Tracing side-chain replacements in a minibinder against a lipocalin-like protein

The target, a lipocalin-like domain-containing protein from Algoriphagus, has this sequence: MKTKLLPLFALFFILFSCNDDDEISPNAKIEGKYRYNSEGNMSWIDKTFNFVDVMEFKSDGTVTGESYTTDLGSDTILGYRGYFSGSYTIIEGKVTITYSKSYHMGVEDVNYIPKEELIQSQEEGYTSDYVNSEDYSQLSFICPSNAYCTFLPVYVKVN

The starting design is a 66-residue minibinder: DREVLRYDGVRVISPDPFDLDAAPVFPDDPIPPGYELVEIEPRSARYIPGMGAYEVDADVVLRERR

Co-folded model of the target and the binder:
Amino acid sequence: MKTKLLPLFALFFILFSCNDDDEISPNAKIEGKYRYNSEGNMSWIDKTFNFVDVMEFKSDGTVTGESYTTDLGSDTILGYRGYFSGSYTIIEGKVTITYSKSYHMGVEDVNYIPKEELIQSQEEGYTSDYVNSEDYSQLSFICPSNAYCTFLPVYVKVN
Amino acid sequence: DREVLRYDGVRVISPDPFDLDAAPVFPDDPIPPGYELVEIEPRSARYIPGMGAYEVDADVVLRERR
């Protein structure tokens, strides 16, 4: 007797999705590498260098980056100014990076050092803010409201 | 008789901690109208994680324009 029962119940939960928030996620849109180049010289050597800063965003919410130095017109890395790993969030086009590990030069008048000689920052939870362009091709640094900035880097997506 | 404003410990973000002469670009509150920057002196600096730049603690002097 008592047979029963269709599993009508299981079907009930299959649905939903109708409202799958299927907007392309911000993390998927930003995913990739961004690069900023500038010319500079932080030493007494009468020479101009190419300073390269790269960030790589992953869709899982992590970000890494490197700051290295080359000769003008060269892709050969002479050495490093820093590197980091951290996490990021995106709210309405504003990207906030929180740095979990960061390595850098000391305050010296040099343009680069060997990567293994970089020193670990003692600061935890430092953050930087960027605005992502509408097409996700650029990241523009936002100067903190309580600071004066002598430059405003704009990173360009390079894949 | 020109008014002078002095600020100690201003936070400056720069790729060169020893050359702060580049015109400041944006904070939310730029130099007050009617004043000009006449001195900026770095006191200390430290590397900013992830930027290839330095956070400089500087003393700043502004003077009323004539």
């Amino acid at each position: 007797m008592k047979t029963k029962l269709l599993p009508l119940f299981a079907l009930f939960f299959i649905l939903f999705s109708c409202n799958d928030d299927d907007e392309i996620s911000p993390n998927a849109k930003i995913e990739g590498k961004y690069r900023y180049n500038s010319e500079g010289n932080m030493s007494w050597i009468d020479k101009t260098f190419n300073f390269v800063d790269v960030m790589e965003f992953k869709s899982d919410g992590t970000v890494t980056g490197e700051s290295y130095t080359t000769d003008l017109g060269s892709d050969t890395i002479l050495g490093y100014r820093g590197y980091f790993s951290g996490s990021y969030t995106i709210i309405e086009g504003k990207v906030t990076i929180t740095y979990s590990k960061s390595y850098h030069m000391g305050v010296e008048d040099v343009n680069y050092i060997p990567k293994e000689e970089l020193i670990q920052s003692q600061e935890e939870g430092y953050t930087s803010d960027y605005v992502n362009s509408e097409d996700y091709s650029q990241l523009s640094f936002i100067c903190p409201s309580n600071a004066y900035c002598t430059f405003l880097p704009v990173y360009v997506k390079v894949n | 008789d020109r008014e002078v404003l002095r600020y100690d410990g201003v936070r400056v973000i720069s790729p060169d901690p020893f050359d702060l002469d580049a015109a400041p670009v944006f904070p939310d509150d730029p130099i007050p109208p009617g004043y000009e920057l006449v001195e900026i002196e770095p006191r200390s600096a430290r590397y900013i994680p992830g930027m290839g730049a330095y956070e400089v603690d500087a003393d700043v002097v502004l003077r009323e324009r004539r």

At the starting site, the binder's second strand pairs backbone to backbone with target Tyr148 and Thr150. Its third and fourth strands, joined by a turn at positions 49 to 51, reach toward the target's aromatic Tyr99, Tyr126, Phe141 and Phe151.

All structures and binding outcomes here are computed, not measured. Each trial makes replacements in the binder and is compared with the working design, the best so far.

Trial 1 changes Ser14 to Ala in the second strand. The variant is predicted to keep about the same affinity. Serine hydrogen-bonds to target Thr150, while alanine only rests against it, suggesting that the hydroxyl adds little. Ser14 stays.

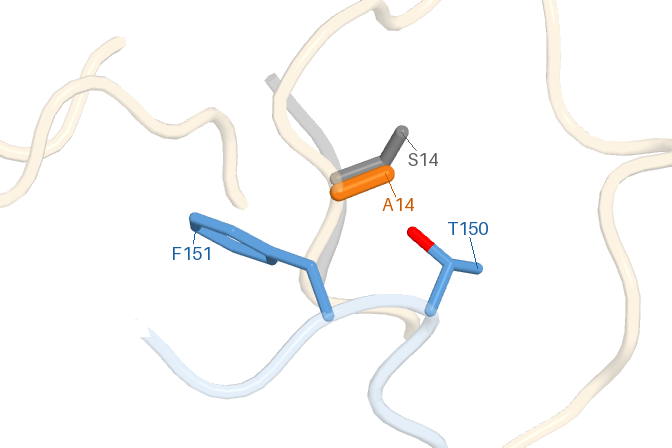
Ser14 to Ala beside target Thr150 and Phe151, with the old side chain gray, the new one orange and target residues blue. Throughout, dashed lines are the polar contacts of just the one model drawn; the text counts only contacts that most of the models share.

Trial 2 changes Tyr47 to Phe in the third strand. The modelled interface is plausibly more stable. Tyrosine lies against target His104, whereas phenylalanine settles against Ser67, Arg81 and Gly82, and binder Pro49 gains contact with target Gly82 and Tyr83. Removing the hydroxyl may let the neighboring turn seat differently. Phe47 enters the working design.

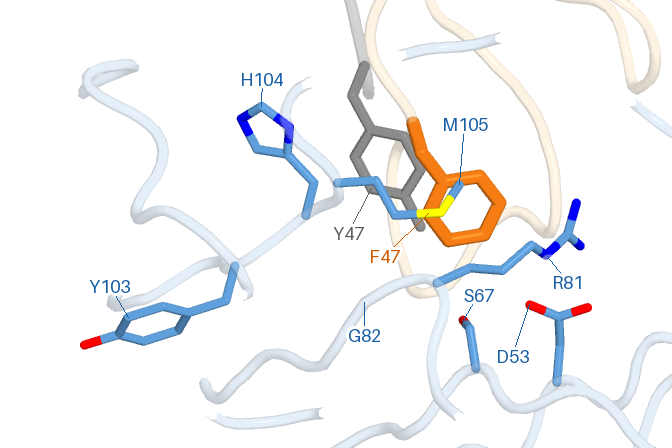
Tyr47 to Phe, with target Ser67, Arg81, Gly82 and His104.

In trial 3, when you put Asp16 to Phe, Pro30 to Thr, Phe47 to Arg and Gly52 to Asp into the binder, predicted affinity holds. Arg47 leaves the phenylalanine's patch for target His104. Asp52 forms a salt bridge with target Arg81 but sits near target Asp53, so attraction and repulsion may offset each other. Contacts at the other positions change little, and nothing is kept.

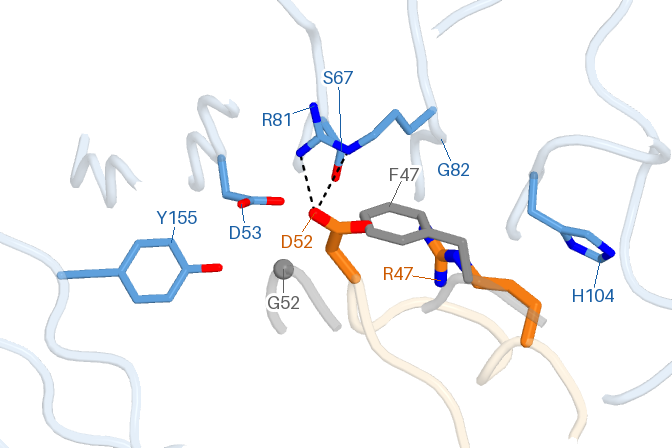
Phe47 to Arg and Gly52 to Asp, with target Asp53, Arg81 and His104.

Trial 4 combines Pro24 to Leu, Pro30 to Asp, Met51 to Gln and Gly52 to Ala. The predicted binding verdict: improved. Gln51 retains methionine's contact with target Phe141 and adds hydrogen bonds to Tyr126 and Ser128, whose hydroxyls suit an amide. Where glycine only grazes the target, Ala52 meets its Tyr36 and Asp53 and makes a backbone hydrogen bond to Tyr155. Binder Leu24 rests on target Thr150, and Asp30 hydrogen-bonds to target Tyr148. All four are carried forward, though their contributions cannot be separated.

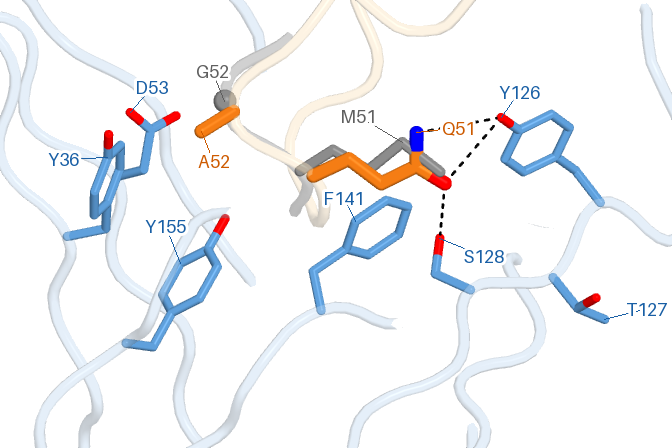
Met51 to Gln and Gly52 to Ala, with target Tyr36, Tyr126, Ser128 and Tyr155.

Trial 5 sets Asp16 to Ser, Pro49 to Glu and Glu55 to Gln against the working design: predicted binding is far weaker. The binder adopts a different pose. Pro49's contacts with target Gly82, Tyr83 and Phe84 give way to a glutamate near target Glu123, probably a repulsive pairing. Binder position 55 loses its hydrogen bond to target Tyr126, and position 16 moves from target Met42 to Phe151. The set is dropped.

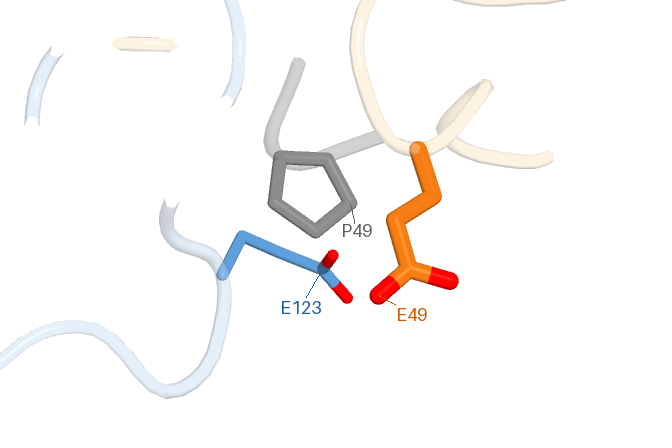
Pro49 to Glu near target Glu123, with the old binder overlaid on the new pose.

In trial 6, Asp30 to Tyr, Gln51 to Leu and Ala52 to His are expected to impair binding severely. The hydrogen bonds from these positions to target Tyr148, Tyr126, Ser128 and Tyr155 all disappear. The new side chains still touch the target, with His52 against its Asp53, Ser67 and Arg81, but that packing apparently cannot compensate. None is kept.

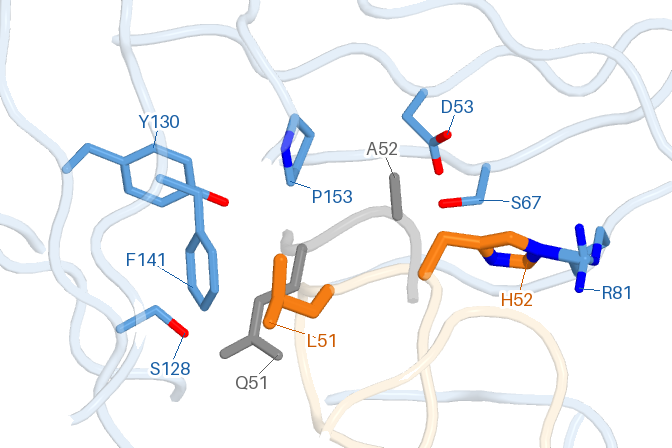
Gln51 to Leu and Ala52 to His, with target Asp53, Arg81, Ser128 and Phe141.

Trial 7 changes Pro49 to Lys alone. The variant is predicted to lose much of its affinity, and it cannot be placed reliably on the target. Proline fits against target Gly82, Tyr83 and Phe84 while its backbone hydrogen-bonds to Ser67. A flexible, charged lysine probably supplies neither that compact shape nor the ring's restraint on the turn. Pro49 stays.

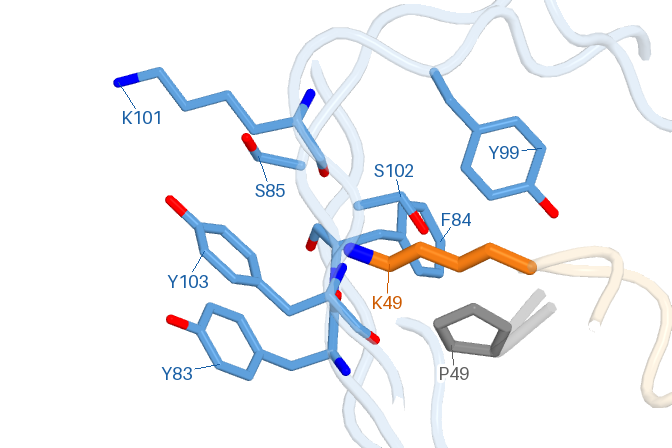
Pro49 to Lys, overlaid on the earlier pose, with target Tyr83, Phe84 and Tyr99.

In trial 8, the modelled interface after Ala45 to Glu, Gly50 to Ile and Ala53 to Val is plausibly far less stable. No dependable pose emerges, so only the old contacts offer clues. Gly50's backbone hydrogen-bonds to target Tyr99, Tyr130 and Tyr155, where a branched side chain may not fit. Ala45 touches target Glu108, which could repel a glutamate, and Ala53 already reaches target Phe151. The working design is unchanged.

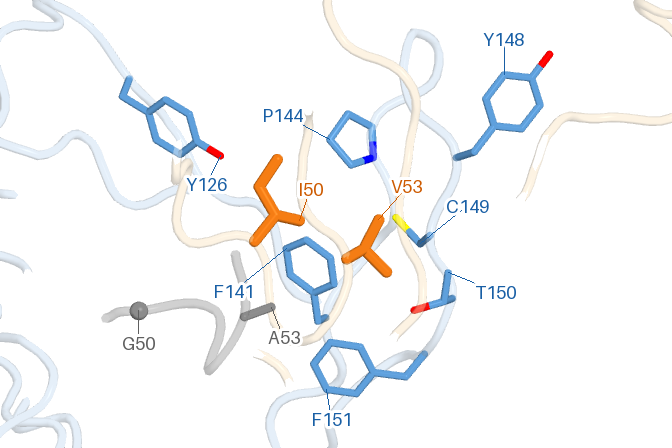
Gly50 to Ile and Ala53 to Val, overlaid on the earlier pose, with target Phe141 and Phe151.

In trial 9, when you introduce Arg11 to Tyr, Gly50 to Val and Tyr54 to Lys, predicted affinity falls sharply. The variant's placement is uncertain. It gives up an arginine that hydrogen-bonds to target Tyr126 and Asn146 and a ring that rests on target Glu108, while adding bulk at the turn's glycine. Any of these could matter, and all are discarded.

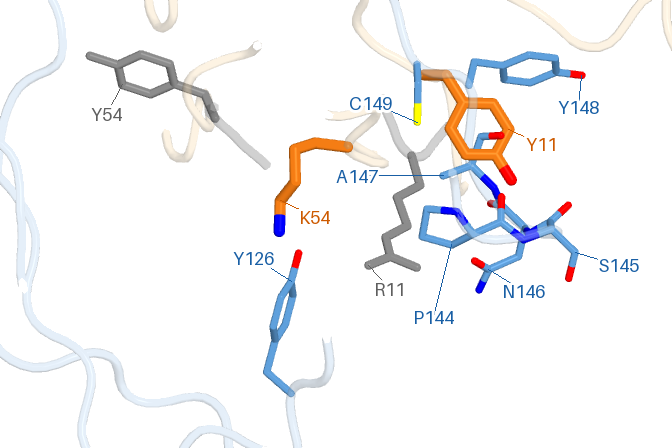
Arg11 to Tyr and Tyr54 to Lys, overlaid on the earlier pose, with target Tyr126, Asn146 and Tyr148.

Trial 10 combines Ile13 to Met, Arg46 to Leu and Phe47 to Gln. The predicted binding verdict: greatly worsened. The binder shifts, and none of the new residues holds a lasting contact. Ile13's strand pairing and its fit against target Phe141, Pro144, Ala147 and Cys149 are gone. So are Phe47's contacts and Arg46's salt bridge to target Glu123, which uncharged leucine cannot form. The set is dropped.

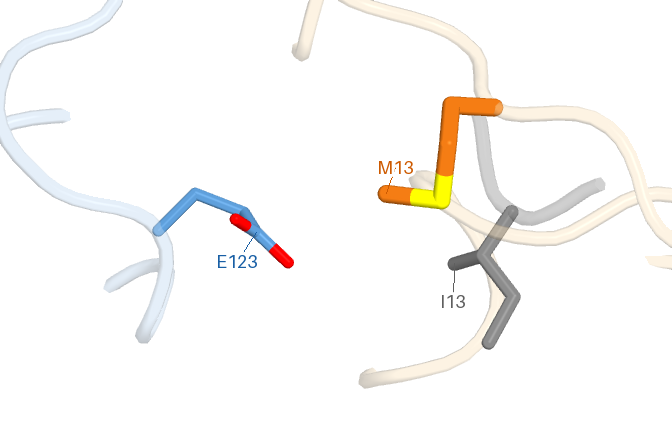
Ile13 to Met, with target Glu123 and the old binder overlaid on the new pose.

Trial 11 compares Ala52 to Pro with the working design: predicted binding is weaker. Proline still touches target Asp53 but loses Tyr36 and the backbone hydrogen bond to Tyr155. It has no amide hydrogen and restricts the backbone, either of which may suit the start of the binder's fourth strand poorly. Ala52 stays.

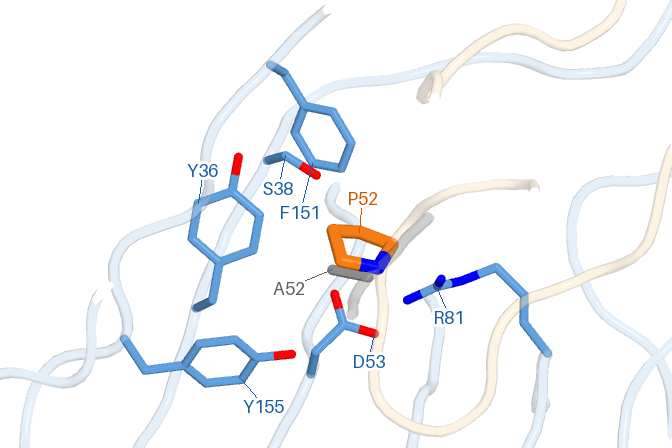
Ala52 to Pro, with target Tyr36, Asp53 and Tyr155.

In trial 12, Gly50 to Val, Gln51 to Leu and Tyr54 to Val are expected to impair binding greatly. In a shifted pose, Val50 meets target Phe141 and Phe151 without glycine's hydrogen bonds. Leu51 moves toward target Tyr36 and Asp53, and Val54 loses touch with target Glu108. Nonpolar contact seems a poor substitute for the turn's polar network. None is kept.

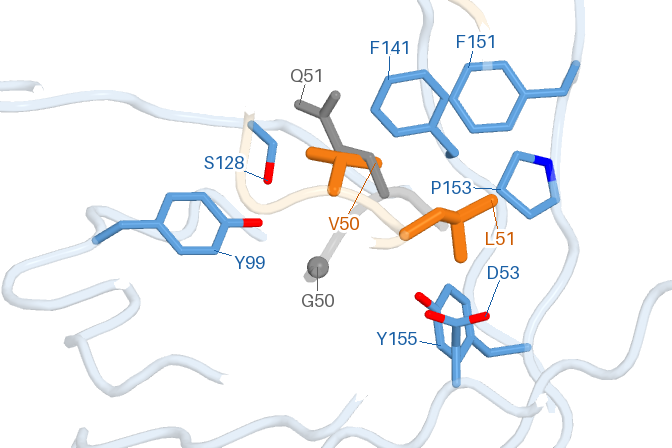
Gln51 to Leu and Gly50 to Val, with target Asp53, Phe141, Phe151 and Tyr155.

Trial 13 makes Asp21 to Leu, Val25 to Phe, Asp30 to Tyr and Gln51 to Leu. The variant is predicted to lose affinity. Leu21 and Phe25 find no steady partner, although Tyr30 rests on target Tyr148 and hydrogen-bonds to the backbone of Asn146. Leu51 keeps target Phe141 but cannot reproduce glutamine's hydrogen bonds, a likely part of the cost. The working design stands.

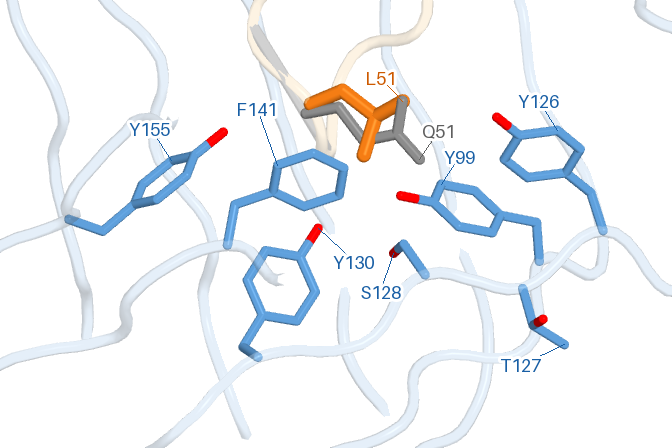
Gln51 to Leu, with target Tyr126, Ser128 and Phe141.

In trial 14, the modelled interface after Ile13 to Ser, Pro17 to Ala, Arg46 to Phe and Ala53 to Ser is plausibly much less stable. No reliable pose is found. Small polar serines replace residues that cover target Phe141 and Phe151, the proline beside target Glu108 goes, and target Glu123 loses its charged partner. Lost packing and charge pairing may both contribute. The set is discarded.

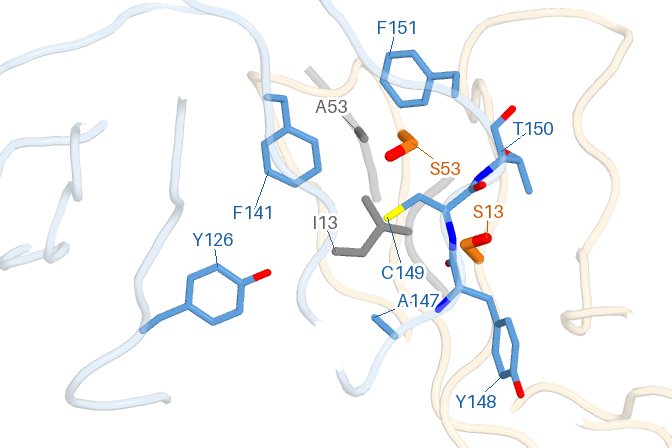
Ile13 to Ser and Ala53 to Ser, overlaid on the earlier pose, with target Phe141, Cys149 and Phe151.

In trial 15, when you put Arg6 to Ile, Asp19 to Asn and Val25 to Trp into the binder, predicted affinity rises. Valine only brushes target Tyr148 and Thr150, whereas the broad tryptophan ring lies against both. Binder positions 6 and 19 have no lasting target contact before or after, so Trp25 is the most visible explanation, but it is not tested alone. All three join the working design.

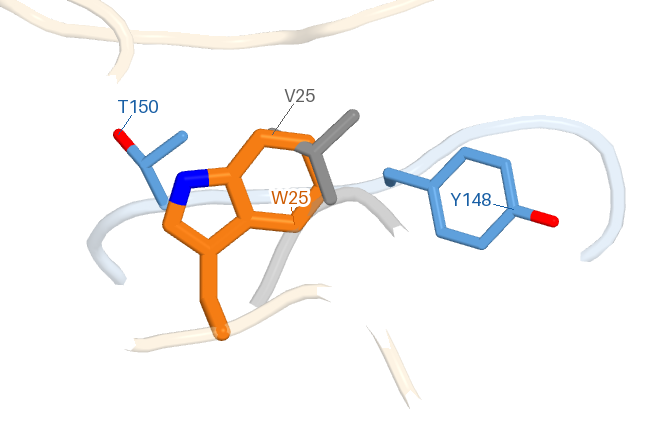
Val25 to Trp beside target Tyr148 and Thr150, with the old binder overlaid on the new pose.

Trial 16 combines Trp25 to Ile, Gln51 to Thr, Ala52 to Asp and Glu55 to Tyr. The predicted binding verdict: much worsened. The pose shifts, Ile25 no longer reaches target Thr150, and the other three positions lose their hydrogen bonds to target Tyr126, Ser128 and Tyr155. Asp52 again lies by target Arg81 and Asp53. That arrangement is tolerated in trial 3, so charge repulsion alone is an unlikely explanation. Nothing is kept.

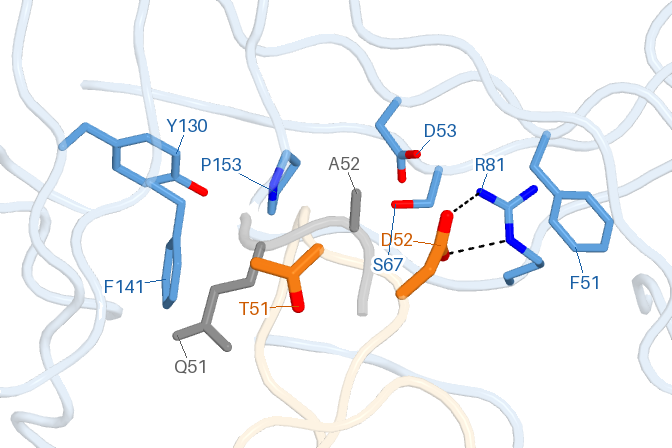
Gln51 to Thr and Ala52 to Asp, with target Asp53, Arg81 and Phe141.

Trial 17 compares Phe47 to Asp with the working design: predicted binding is about equivalent. The ring's contacts with target Ser67 and Arg81 give way to hydrogen bonds with His104 and the backbone of Gly106. This position apparently has alternative ways to engage the target, so the gain in trial 2 does not imply a need for a nonpolar ring. Phe47 stays.

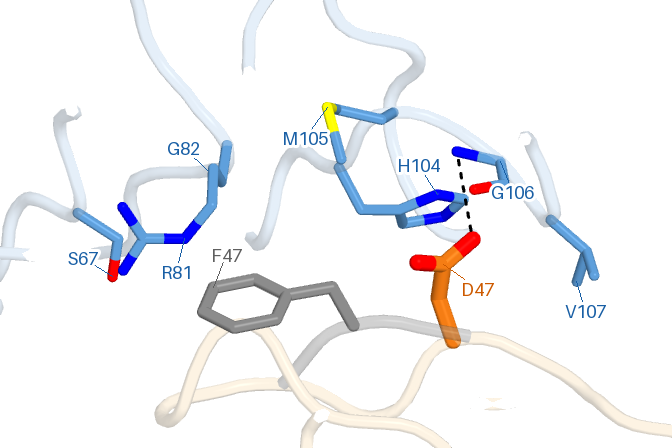
Phe47 to Asp, with target Ser67, Arg81, His104 and Gly106.

In trial 18, Glu3 to Arg, Phe26 to Tyr, Tyr54 to Trp and Glu55 to Asp probably make little difference to computed binding. Arg3 has no steady partner, and the others conserve their chemistry. Tyr26 still meets target Tyr148, and Asp55 still hydrogen-bonds to target Tyr126. Trp54 keeps target Met42 while trading Glu108 for Met105, Gly106 and Val107. The working design stands.

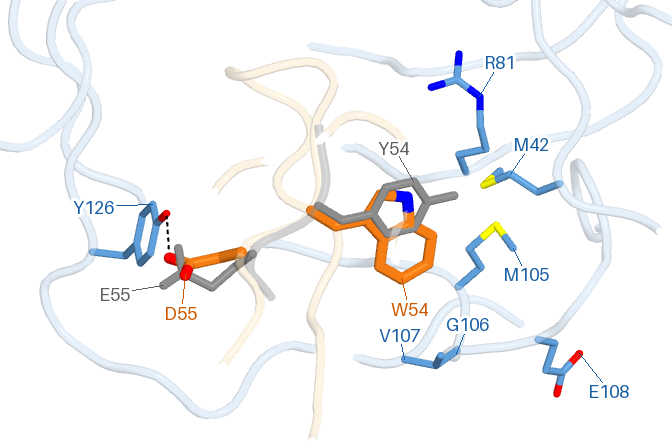
Tyr54 to Trp and Glu55 to Asp, with target Met42, Val107, Glu108 and Tyr126.

Trial 19 makes Ser14 to Arg, Phe47 to Arg, Gln51 to Asp and Ala52 to Asp. The variant is predicted to lose a great deal of affinity, and its pose is unresolved. Arg47 and Asp52 are tolerated together in trial 3, which points toward the other replacements or the combination. A short, charged Asp51 may miss target Tyr126 and Ser128, while Arg14 may crowd target Thr150. None is kept.

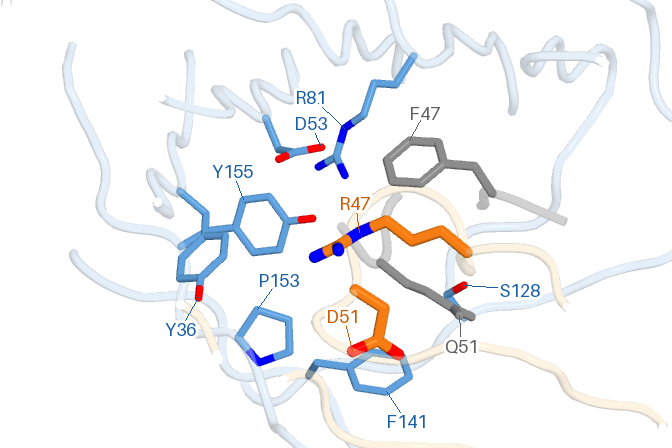
Gln51 to Asp and Phe47 to Arg, overlaid on the earlier pose, with target Asp53, Arg81, Ser128 and Phe141.

The best design overall comes from trial 15 and is predicted to bind far better than the start, with a confidently modelled interface. It carries Arg6 to Ile, Asp19 to Asn, Pro24 to Leu, Val25 to Trp, Pro30 to Asp, Tyr47 to Phe, Met51 to Gln and Gly52 to Ala.

Its sequence is: DREVLIYDGVRVISPDPFNLDAALWFPDDDIPPGYELVEIEPRSARFIPGQAAYEVDADVVLRERR

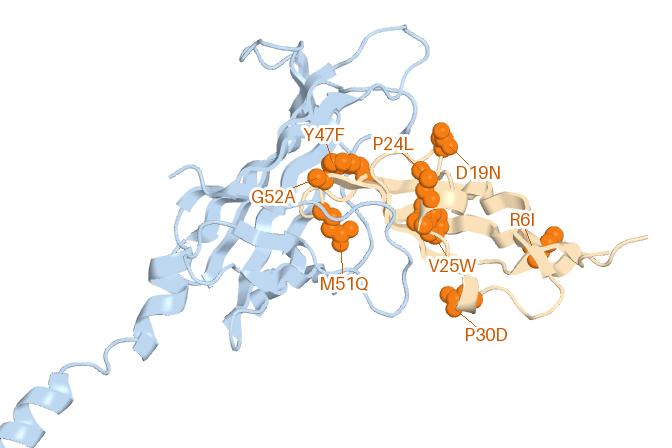
The final complex, with the target pale blue, the binder pale orange and side chains that differ from the start as orange spheres.

Against this target, the predictions favor a compact, hydrogen-bonded binder turn: proline at 49 against target Tyr83 and Phe84, glycine at 50 among the target's tyrosines, glutamine at 51 reaching target Tyr126 and Ser128, and a small alanine at 52. Single replacements argue against lysine at 49 and proline at 52. The case against branched residues at 50 and leucine at 51 is consistent but rests on combinations.

Around that turn, the favored designs keep binder Arg11 and nonpolar Ile13 paired with the target's Tyr148 to Thr150 stretch, a positive charge at 46 facing target Glu123, and an acid at 55 for target Tyr126. A large aromatic at 25 and a hydrogen-bonding aspartate at 30 accompany predicted gains around target Tyr148, though none of these preferences is isolated. Binder position 14 accepts serine or alanine, 47 accepts phenylalanine or aspartate, and 26 and 54 appear to allow aromatic exchanges. Above all, the predictions discourage trading the turn's shape and hydrogen bonds for extra nonpolar bulk.